The target was a DUF4440 domain-containing protein from Gammaproteobacteria.

Target sequence: MCALLLFYLLFVSGCAHEDAEVALRRQVQASIAALAEHDHSAFMDTVADDFVGPQGMDHHGASQMARLYLLRFRQIRLIAGPLDVAMADQRARVSFTAMLTGGQSGWLPDQAQAYRVDSSWRLVGEDWHMIALDWQPVAR

Starting nanobody, numbered sequentially along its chain: QVQLVESGGGLVQPRGSLRLSCAASGFLSSSFPVSWYRQAPGKEREMVSTIWGKNGRANYSDSVKGRFTISRDNAKNTVYLHMNSLKPEDTAVYYCNAGVLQFGPWGQGTQVTVSS

Folding the sequences together gives this model.
Amino acid sequence: MCALLLFYLLFVSGCAHEDAEVALRRQVQASIAALAEHDHSAFMDTVADDFVGPQGMDHHGASQMARLYLLRFRQIRLIAGPLDVAMADQRARVSFTAMLTGGQSGWLPDQAQAYRVDSSWRLVGEDWHMIALDWQPVAR
Amino acid sequence: QVQLVESGGGLVQPRGSLRLSCAASGFLSSSFPVSWYRQAPGKEREMVSTIWGKNGRANYSDSVKGRFTISRDNAKNTVYLHMNSLKPEDTAVYYCNAGVLQFGPWGQGTQVTVSS
């Protein structure tokens, strides 16, 4: 009785833990997918309350921008290149190049635009939250 | 679709003032942020100011802080950039766009020239 319970607890404990970088890479891909699938709440769930973005964007501003983006860009194709991940304790920086196409409808012109994306993340418990985001056009 | 039309540019003397207008049609409402950008010859387009949603919170680049004021008139569906204490380095084509993204289409912009 006691031996089986002890073995079960050790087995469950050893199998449940996920590597922090693997979890971060999964969360980044999920956040990109949420934008592509027009899931505002799924995207915003990953944004920290103390988030800082471009042009003085805060958490509320990130919500407004995500909503504007999803309302105005009906066909969004986002292709992210390889993620550059730098881990530091309970923090991480994730950078990548993204190709963004706005489709043939809406006010966004039909063009491929590459961006260099930089983000900062914080681990709280087992969950990663985005605390900063910036981007700049690459091709001119 | 929304169309953004910039106006109000011109030639002005140093320390002069101008008011730029960004008139929008379509779905651009008071809950969406609007940004002004500028591009001088041979330079990259840079952010000047952003006005955020319903509370009218505004942000400014360091180069214009204290001299420029962004405002929104929801009844006219128009965002303004009030430019004071103009300097020759403020000479550029000024553009407005929804949000803080650098997505097009960009309008023709409005030329601001501050004499040296």

Every structure and change in binding described here was predicted by computation, not measured.

## Round 1: R57N/A98Y/V100M

In the binder's CDR2, Arg57 formed a salt bridge with target Asp58 and hydrogen-bonded to the Gly56 backbone. In CDR3, Ala98 rested on target Leu68, and Val100 on target Gln55, Met65 and Trp135. R57N/A98Y/V100M, applied to this binder, yielded a far looser predicted binder. No reliable complex emerged. Lost charge or added bulk could have been responsible, and the starting design remained the running best.

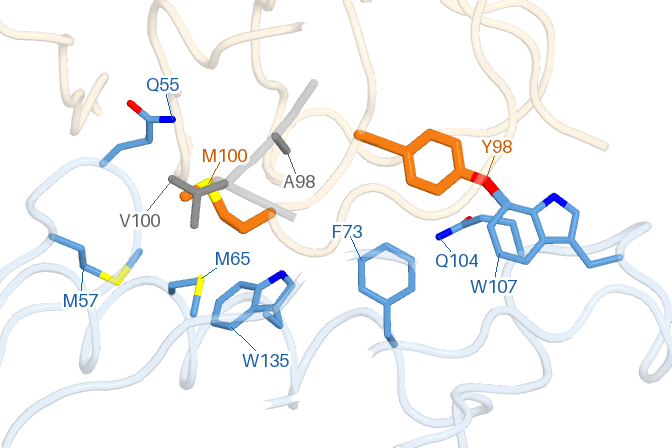
V100M and A98Y near target Gln55, Met65 and Trp135, with old side chains gray, new ones orange and target residues blue. Dashes in these pictures mark polar contacts in a single prediction; the description keeps to bonds found in a majority of the models.

## Round 2: S31N/K54E/N97E

The backbone of CDR1 Ser31 hydrogen-bonded to target Gln64, which CDR2 Lys54 only grazed. Asn97 in CDR3 had no lasting contact. Under S31N/K54E/N97E, predicted affinity went up sharply, and this variant became the running best.

Asn31 kept the backbone bond, Glu54 hydrogen-bonded to target His60, and Glu97 found no steady partner. Binder Ser35 and Tyr37 gained hydrogen bonds to target Gln55, and binder Val2 a backbone bond to target Gly106, while Phe32 left target Leu71. Glutamate may have suited the surface around target His60 and Arg67 better than lysine, but no replacement was tested separately.

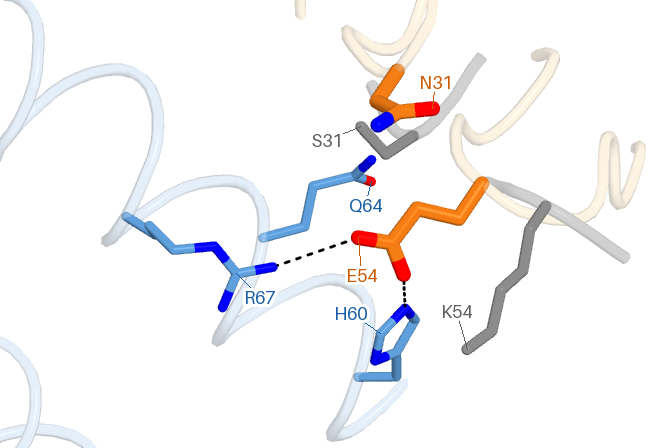
K54E and S31N with target His60, Gln64 and Arg67.

## Round 3: N31H/F32W/P33M

Along CDR1, Asn31 bonded through its backbone to target Gln64, Phe32 lay against target Leu68 and Trp107, and Pro33 met target Met65. The N31H/F32W/P33M variant was predicted to bind far less tightly than the running best. Its placement was uncertain. Larger side chains and the loss of a rigid proline may have distorted the loop.

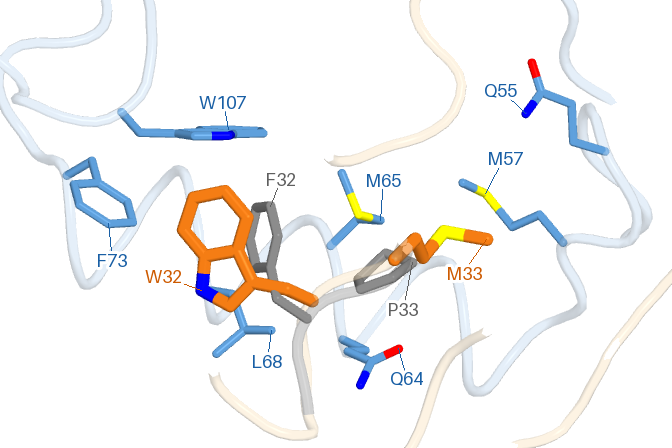
F32W and P33M laid onto the earlier pose, near target Met65, Leu68 and Trp107.

## Round 4: L101Y

Leu101 in CDR3 touched target Trp107, Leu108 and Trp135, and its backbone hydrogen-bonded to target Tyr115. With the running best as the baseline, L101Y greatly lowered predicted affinity. No dependable binding geometry was found, perhaps because a rigid ring with a polar tip fitted this hydrophobic site poorly.

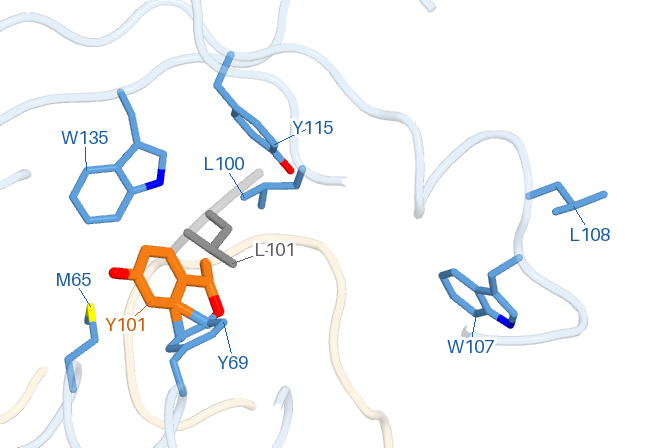
L101Y among target Trp107, Leu108, Tyr115 and Trp135.

## Round 5: T50N

Thr50 in CDR2 hydrogen-bonded to target Gln55. Applied to the running best, T50N yielded a much looser binder in the prediction. The new contacts could not be assigned. Asparagine can also form hydrogen bonds, so threonine's shorter reach or branched shape probably mattered.

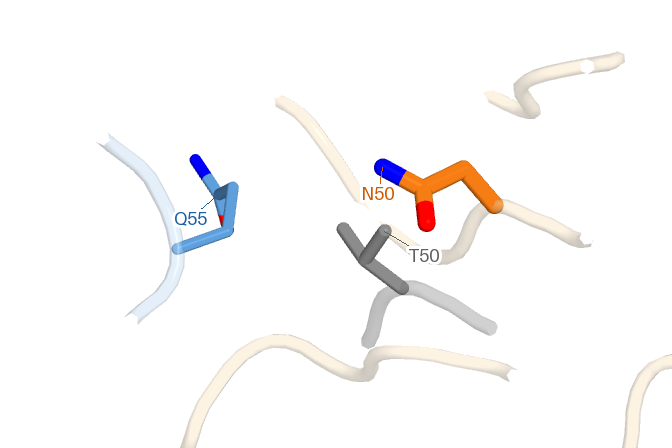
T50N beside target Gln55.

## Round 6: R57S/N59T/F103V

Binder Arg57 paired with target Asp58, while its CDR2 neighbor Asn59 lay against target Gln55 and Gly56, bonding to the Gln55 backbone. Phe103 in CDR3 covered target Leu100, Leu108, Pro109 and Gln111 through Gln113. Under R57S/N59T/F103V, computed affinity fell steeply. The variant had no convincing pose. Shortening these side chains plausibly removed both polar and hydrophobic support.

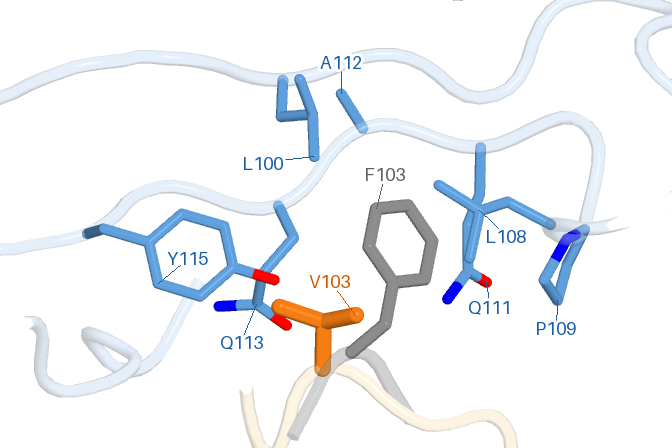
F103V laid onto the earlier pose, near target Leu100, Leu108 and Gln113.

## Round 7: V100W

Binder Val100 sat against target Gln55 and Trp135, with a backbone hydrogen bond to the latter. Taken alone, V100W was expected to make binding far weaker than in the running best. The modelled complex was unreliable, and the likely reason was too little room for an indole ring where valine had fitted.

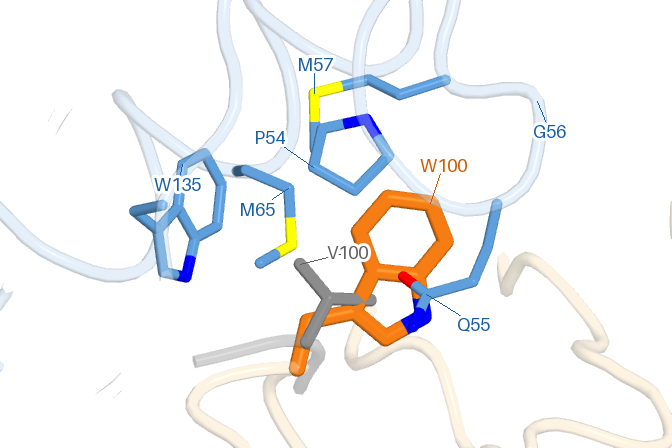
V100W with target Gln55, Met57, Met65 and Trp135.

## Round 8: P105L

Pro105 in CDR3 leaned on target Pro109 and Gln111. Relative to the running best, P105L lowered modelled affinity by a wide margin. Leu105 met target Phe73 and Trp107 instead, and binder Leu101 gained target Met65. However, the binder's N-terminus lost target Gly106, and its Ser35 lost the bond to target Gln55. Removing proline's backbone constraint may have rearranged the interface.

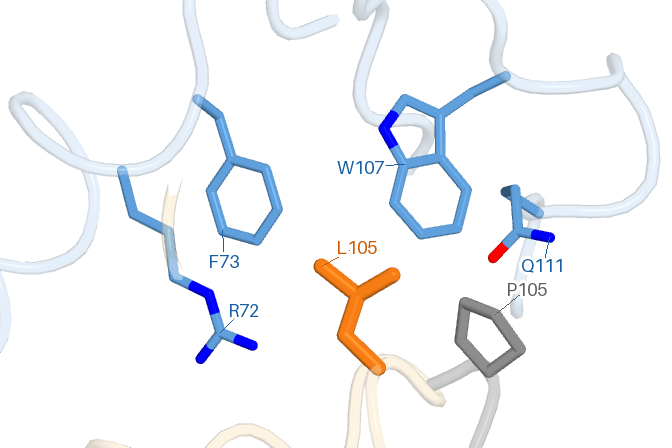
P105L with the old binder laid onto the new pose, near target Phe73, Trp107 and Gln111.

## Round 9: F27W/N31D/G53S

In CDR1, Phe27 rested on target Arg72 and the Asn31 backbone bonded to target Gln64, which CDR2 Gly53 brushed. F27W/N31D/G53S yielded a binder predicted to be about equivalent to the running best, and was not carried forward.

Trp27 and Asp31 preserved the old contacts, and Ser53 added a hydrogen bond to target Gln64. Binder Leu101 gained target Tyr69, while Gln1 lost target Gly106. The new hydrogen bond may only have repaid the cost of displacing water.

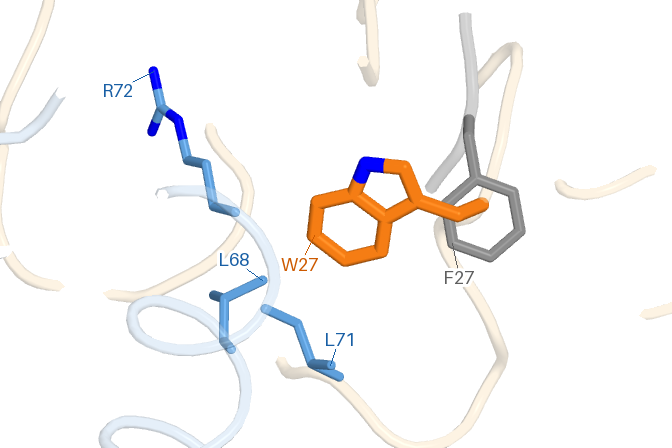
F27W beside target Leu68, Leu71 and Arg72.

## Round 10: S35I

Ser35, at the end of CDR1, hydrogen-bonded to target Gln55. Under S35I, expected affinity dropped heavily. The binder could not be placed with confidence. Isoleucine lacks the hydroxyl and takes more space, which probably made it a poor neighbor for the glutamine's amide.

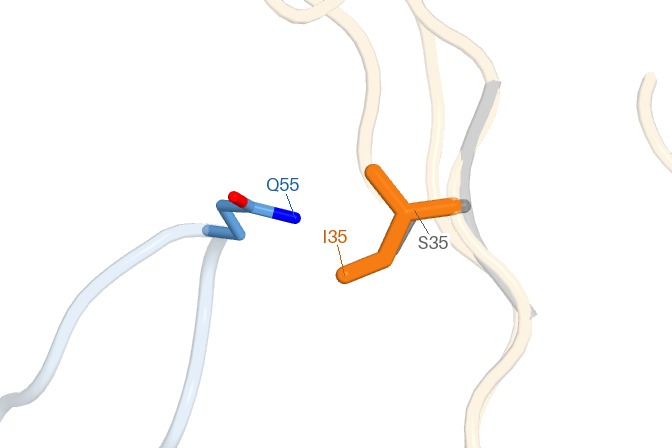
S35I laid onto the earlier pose, beside target Gln55.

## Round 11: F103Y

The ring of binder Phe103 lay across target Leu100, Leu108, Pro109 and Gln111 through Gln113. On its own, F103Y was predicted to leave the binder far less tightly bound than the running best. No trustworthy pose resulted. The added hydroxyl may have clashed or been buried without a partner.

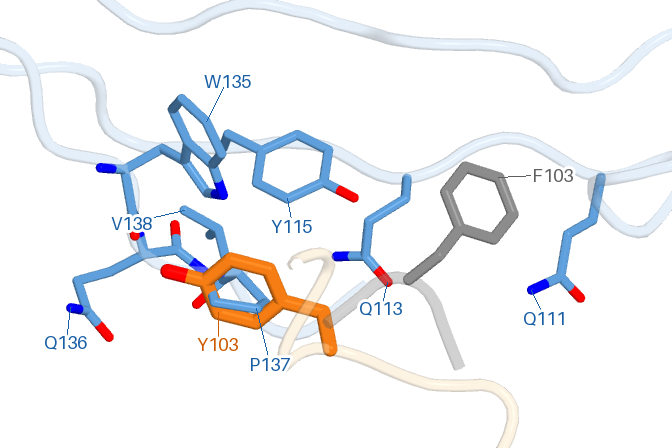
F103Y laid onto the earlier pose, near target Gln111, Gln113 and Tyr115.

## Round 12: G99M

Gly99 in CDR3 made only glancing contact with target Met65 and Trp107. Against the running best, G99M cut predicted affinity severely. The new contacts were unresolved. A glycine can matter despite touching little, and here it may have allowed a tight turn or a close approach.

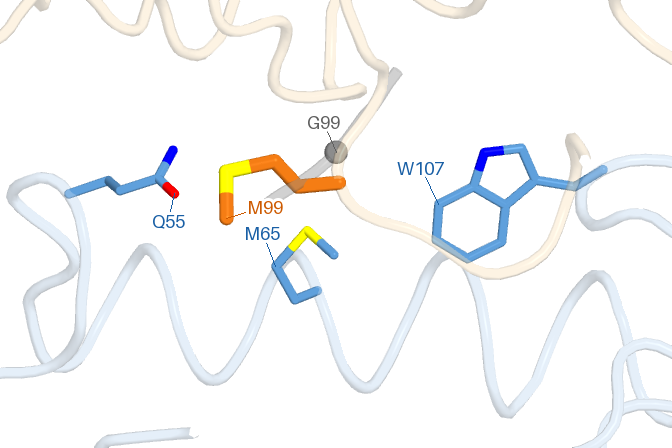
G99M laid onto the earlier pose, near target Gln55, Met65 and Trp107.

## Round 13: S35T/T50N/R57K

Binder Ser35 and Thr50 hydrogen-bonded to target Gln55, while Arg57 engaged target Gly56 and Asp58. S35T/T50N/R57K, applied to this design, gave much looser computed binding.

Lys57 kept arginine's interactions, but Thr35 scarcely reached target Gln55 and Asn50 bonded to that residue's backbone. CDR3 gained packing on target Met65 and Tyr69, while the binder's N-terminus lost target Gly106 and its Phe27 lost target Arg72. Since T50N alone had fared very poorly, it may have been enough to explain the decline.

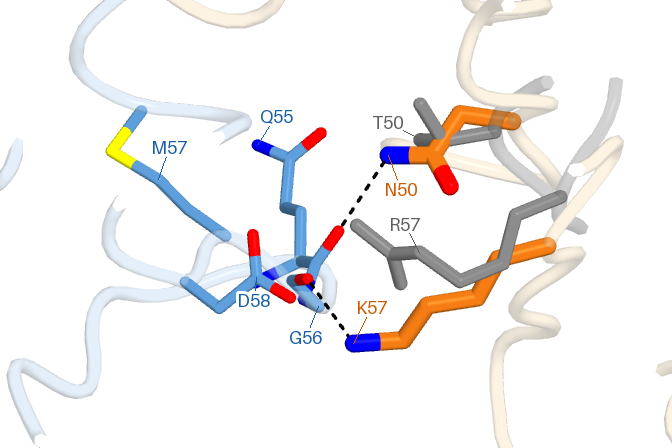
R57K and T50N with target Gln55, Gly56 and Asp58.

## Round 14: L28D

Leu28 in CDR1 had no persistent contact with the target. Under L28D, predicted affinity went up, and the replacement joined the running best.

Asp28 had no steady partner either. Elsewhere, binder Phe32 gained packing on target Arg67 and Leu71, and Thr50 on target Gln55. The N-terminal contacts with target Gly106 disappeared, as did that of Phe27 with target Arg72. The effect was presumably indirect, perhaps a shift in CDR1, but the contacts did not establish a cause.

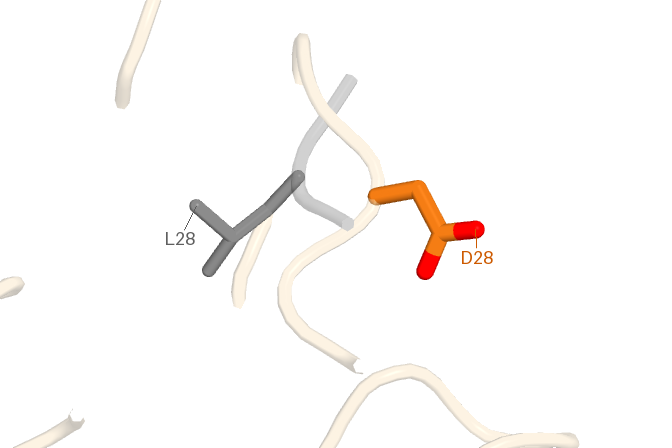
L28D with the old binder laid onto the new pose and no target residue close enough to draw.

## Round 15: N31H/W52L/G104D

Binder Asn31 now only skimmed target Gln64 and Arg67. Trp52 in CDR2 spanned target Gln55, Gly56, Met57, Gly61 and Met65 and bonded to the Gln55 backbone, while the backbone of CDR3 Gly104 bonded to target Arg72. The N31H/W52L/G104D variant was expected to bind much less tightly than the running best. No credible complex was obtained. Losing the broad indole was a plausible cause, though the other replacements could have contributed.

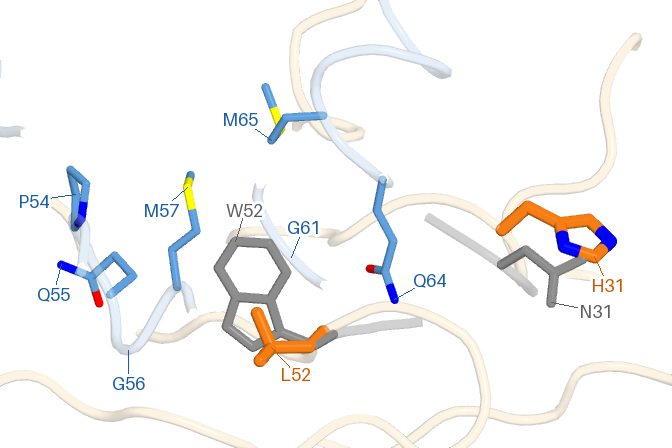
W52L and N31H laid onto the earlier pose, near target Gln55, Met57, Gln64 and Met65.

## Round 16: F32W/V100I/L101P

Binder Phe32 touched target Arg67, Leu68 and Leu71. Its Val100 and Leu101 both pressed on target Met65 and Trp135, with backbone bonds to Trp135 and Tyr115 respectively. With the running best as the baseline, F32W/V100I/L101P strongly reduced modelled affinity. The pose was undetermined. Proline cannot donate a backbone hydrogen bond, and the other replacements added bulk, so either effect could have hurt.

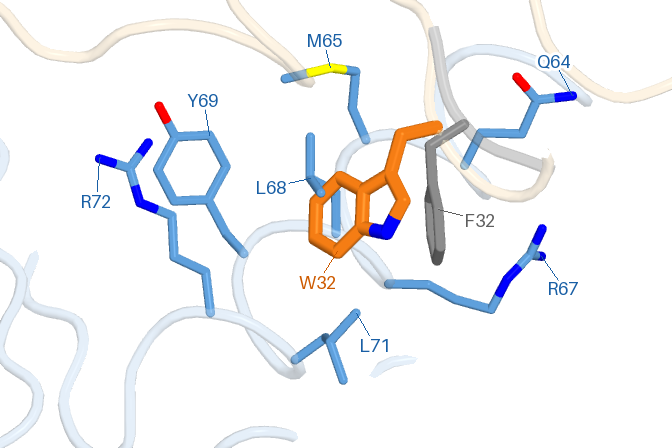
F32W laid onto the earlier pose, near target Arg67, Leu68 and Leu71.

## Round 17: N31S/R57Y/F103V

Binder Asn31 lightly touched target Gln64 and Arg67, and Arg57 held target Gly56 and Asp58. Phe103 nestled against target Phe73, Leu100, Gln111 and Gln113, its backbone bonding to Gln111. Applying N31S/R57Y/F103V yielded a looser predicted binder.

Ser31 remained peripheral, Tyr57 kept the bond to target Gly56 without the salt bridge, and Val103 reached only target Leu100 and Trp107. Binder Val100 lost its backbone bond to target Trp135. A new salt bridge from binder Glu54 to target Arg67 apparently could not offset these losses.

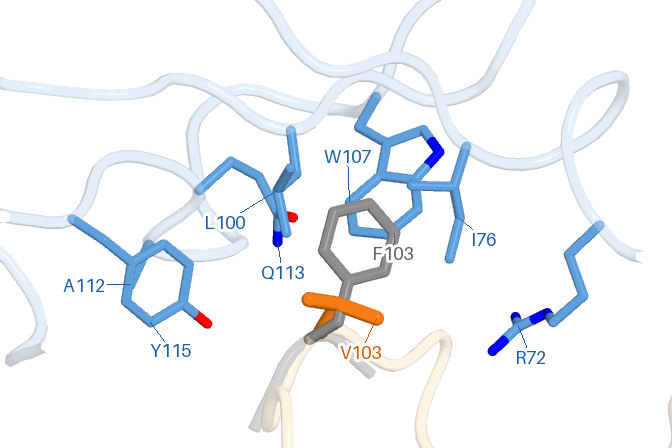
F103V among target Leu100, Trp107 and Gln113.

## Round 18: L101M

Binder Leu101 contacted target Met65 and Trp135 and bonded through its backbone to target Tyr115. Under L101M, computed affinity rose, making this variant the running best.

Met101 retained those interactions and added packing on target Tyr69 and Tyr115, although binder Val100 lost its backbone bond to target Trp135. Methionine's flexible, unbranched chain probably reached between the aromatic rings in a way that leucine and the bulkier tyrosine could not.

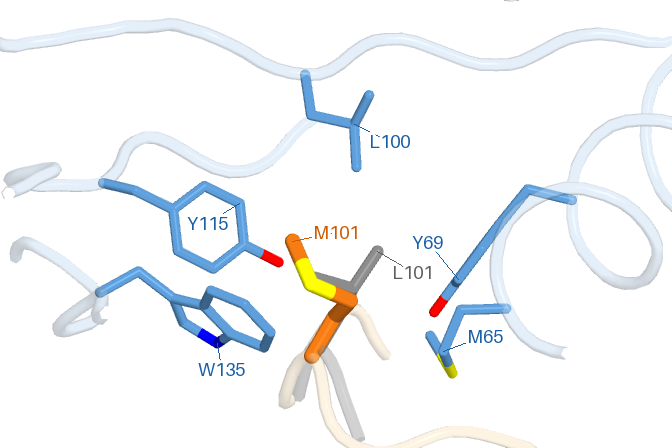
L101M among target Met65, Tyr69, Tyr115 and Trp135.

## The resulting design

The best design carried L28D/S31N/K54E/N97E/L101M and was predicted to bind far more tightly than the starting nanobody, with a confidently modelled interface.

Final sequence: QVQLVESGGGLVQPRGSLRLSCAASGFDSSNFPVSWYRQAPGKEREMVSTIWGENGRANYSDSVKGRFTISRDNAKNTVYLHMNSLKPEDTAVYYCEAGVMQFGPWGQGTQVTVSS

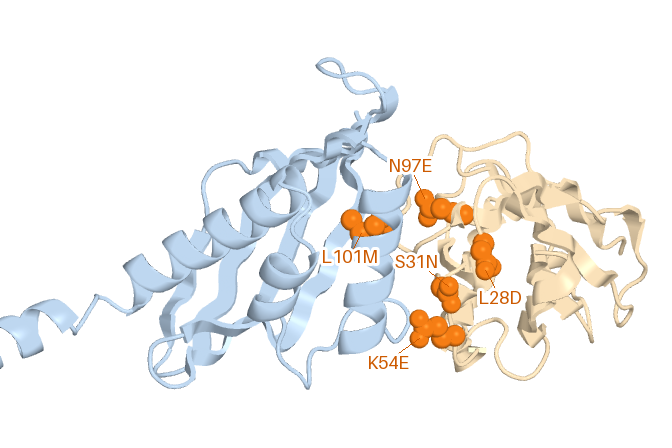
The whole final complex, with the target pale blue, the binder pale orange and side chains that differ from the start as orange spheres.

The predictions favored a closely fitted, hydrophobic CDR3. That meant compact Val100 against target Met65 and Trp135, flexible Met101 among the target's aromatics, and Phe103, without a hydroxyl, over target Phe73 and Leu100. In CDR1, Phe32 and Pro33 covered the target helix from Met65 to Leu71.

Around target Gln55, they favored small hydroxyl side chains at binder positions 35 and 50. Nearby, the binder kept the broad ring of Trp52 and the positive charge of Arg57 facing target Asp58, although these were only replaced in combinations. Glu54, facing target His60, likewise arrived with other replacements, whereas Asp28 helped by itself without steady contact.

The predictions argued against large rings at binder positions 100 and 101, bulk at Gly99 and leucine in place of Pro105. Even the modest replacements T50N and F103Y were costly, suggesting that this target needed the exact shape of a side chain as much as its general chemistry.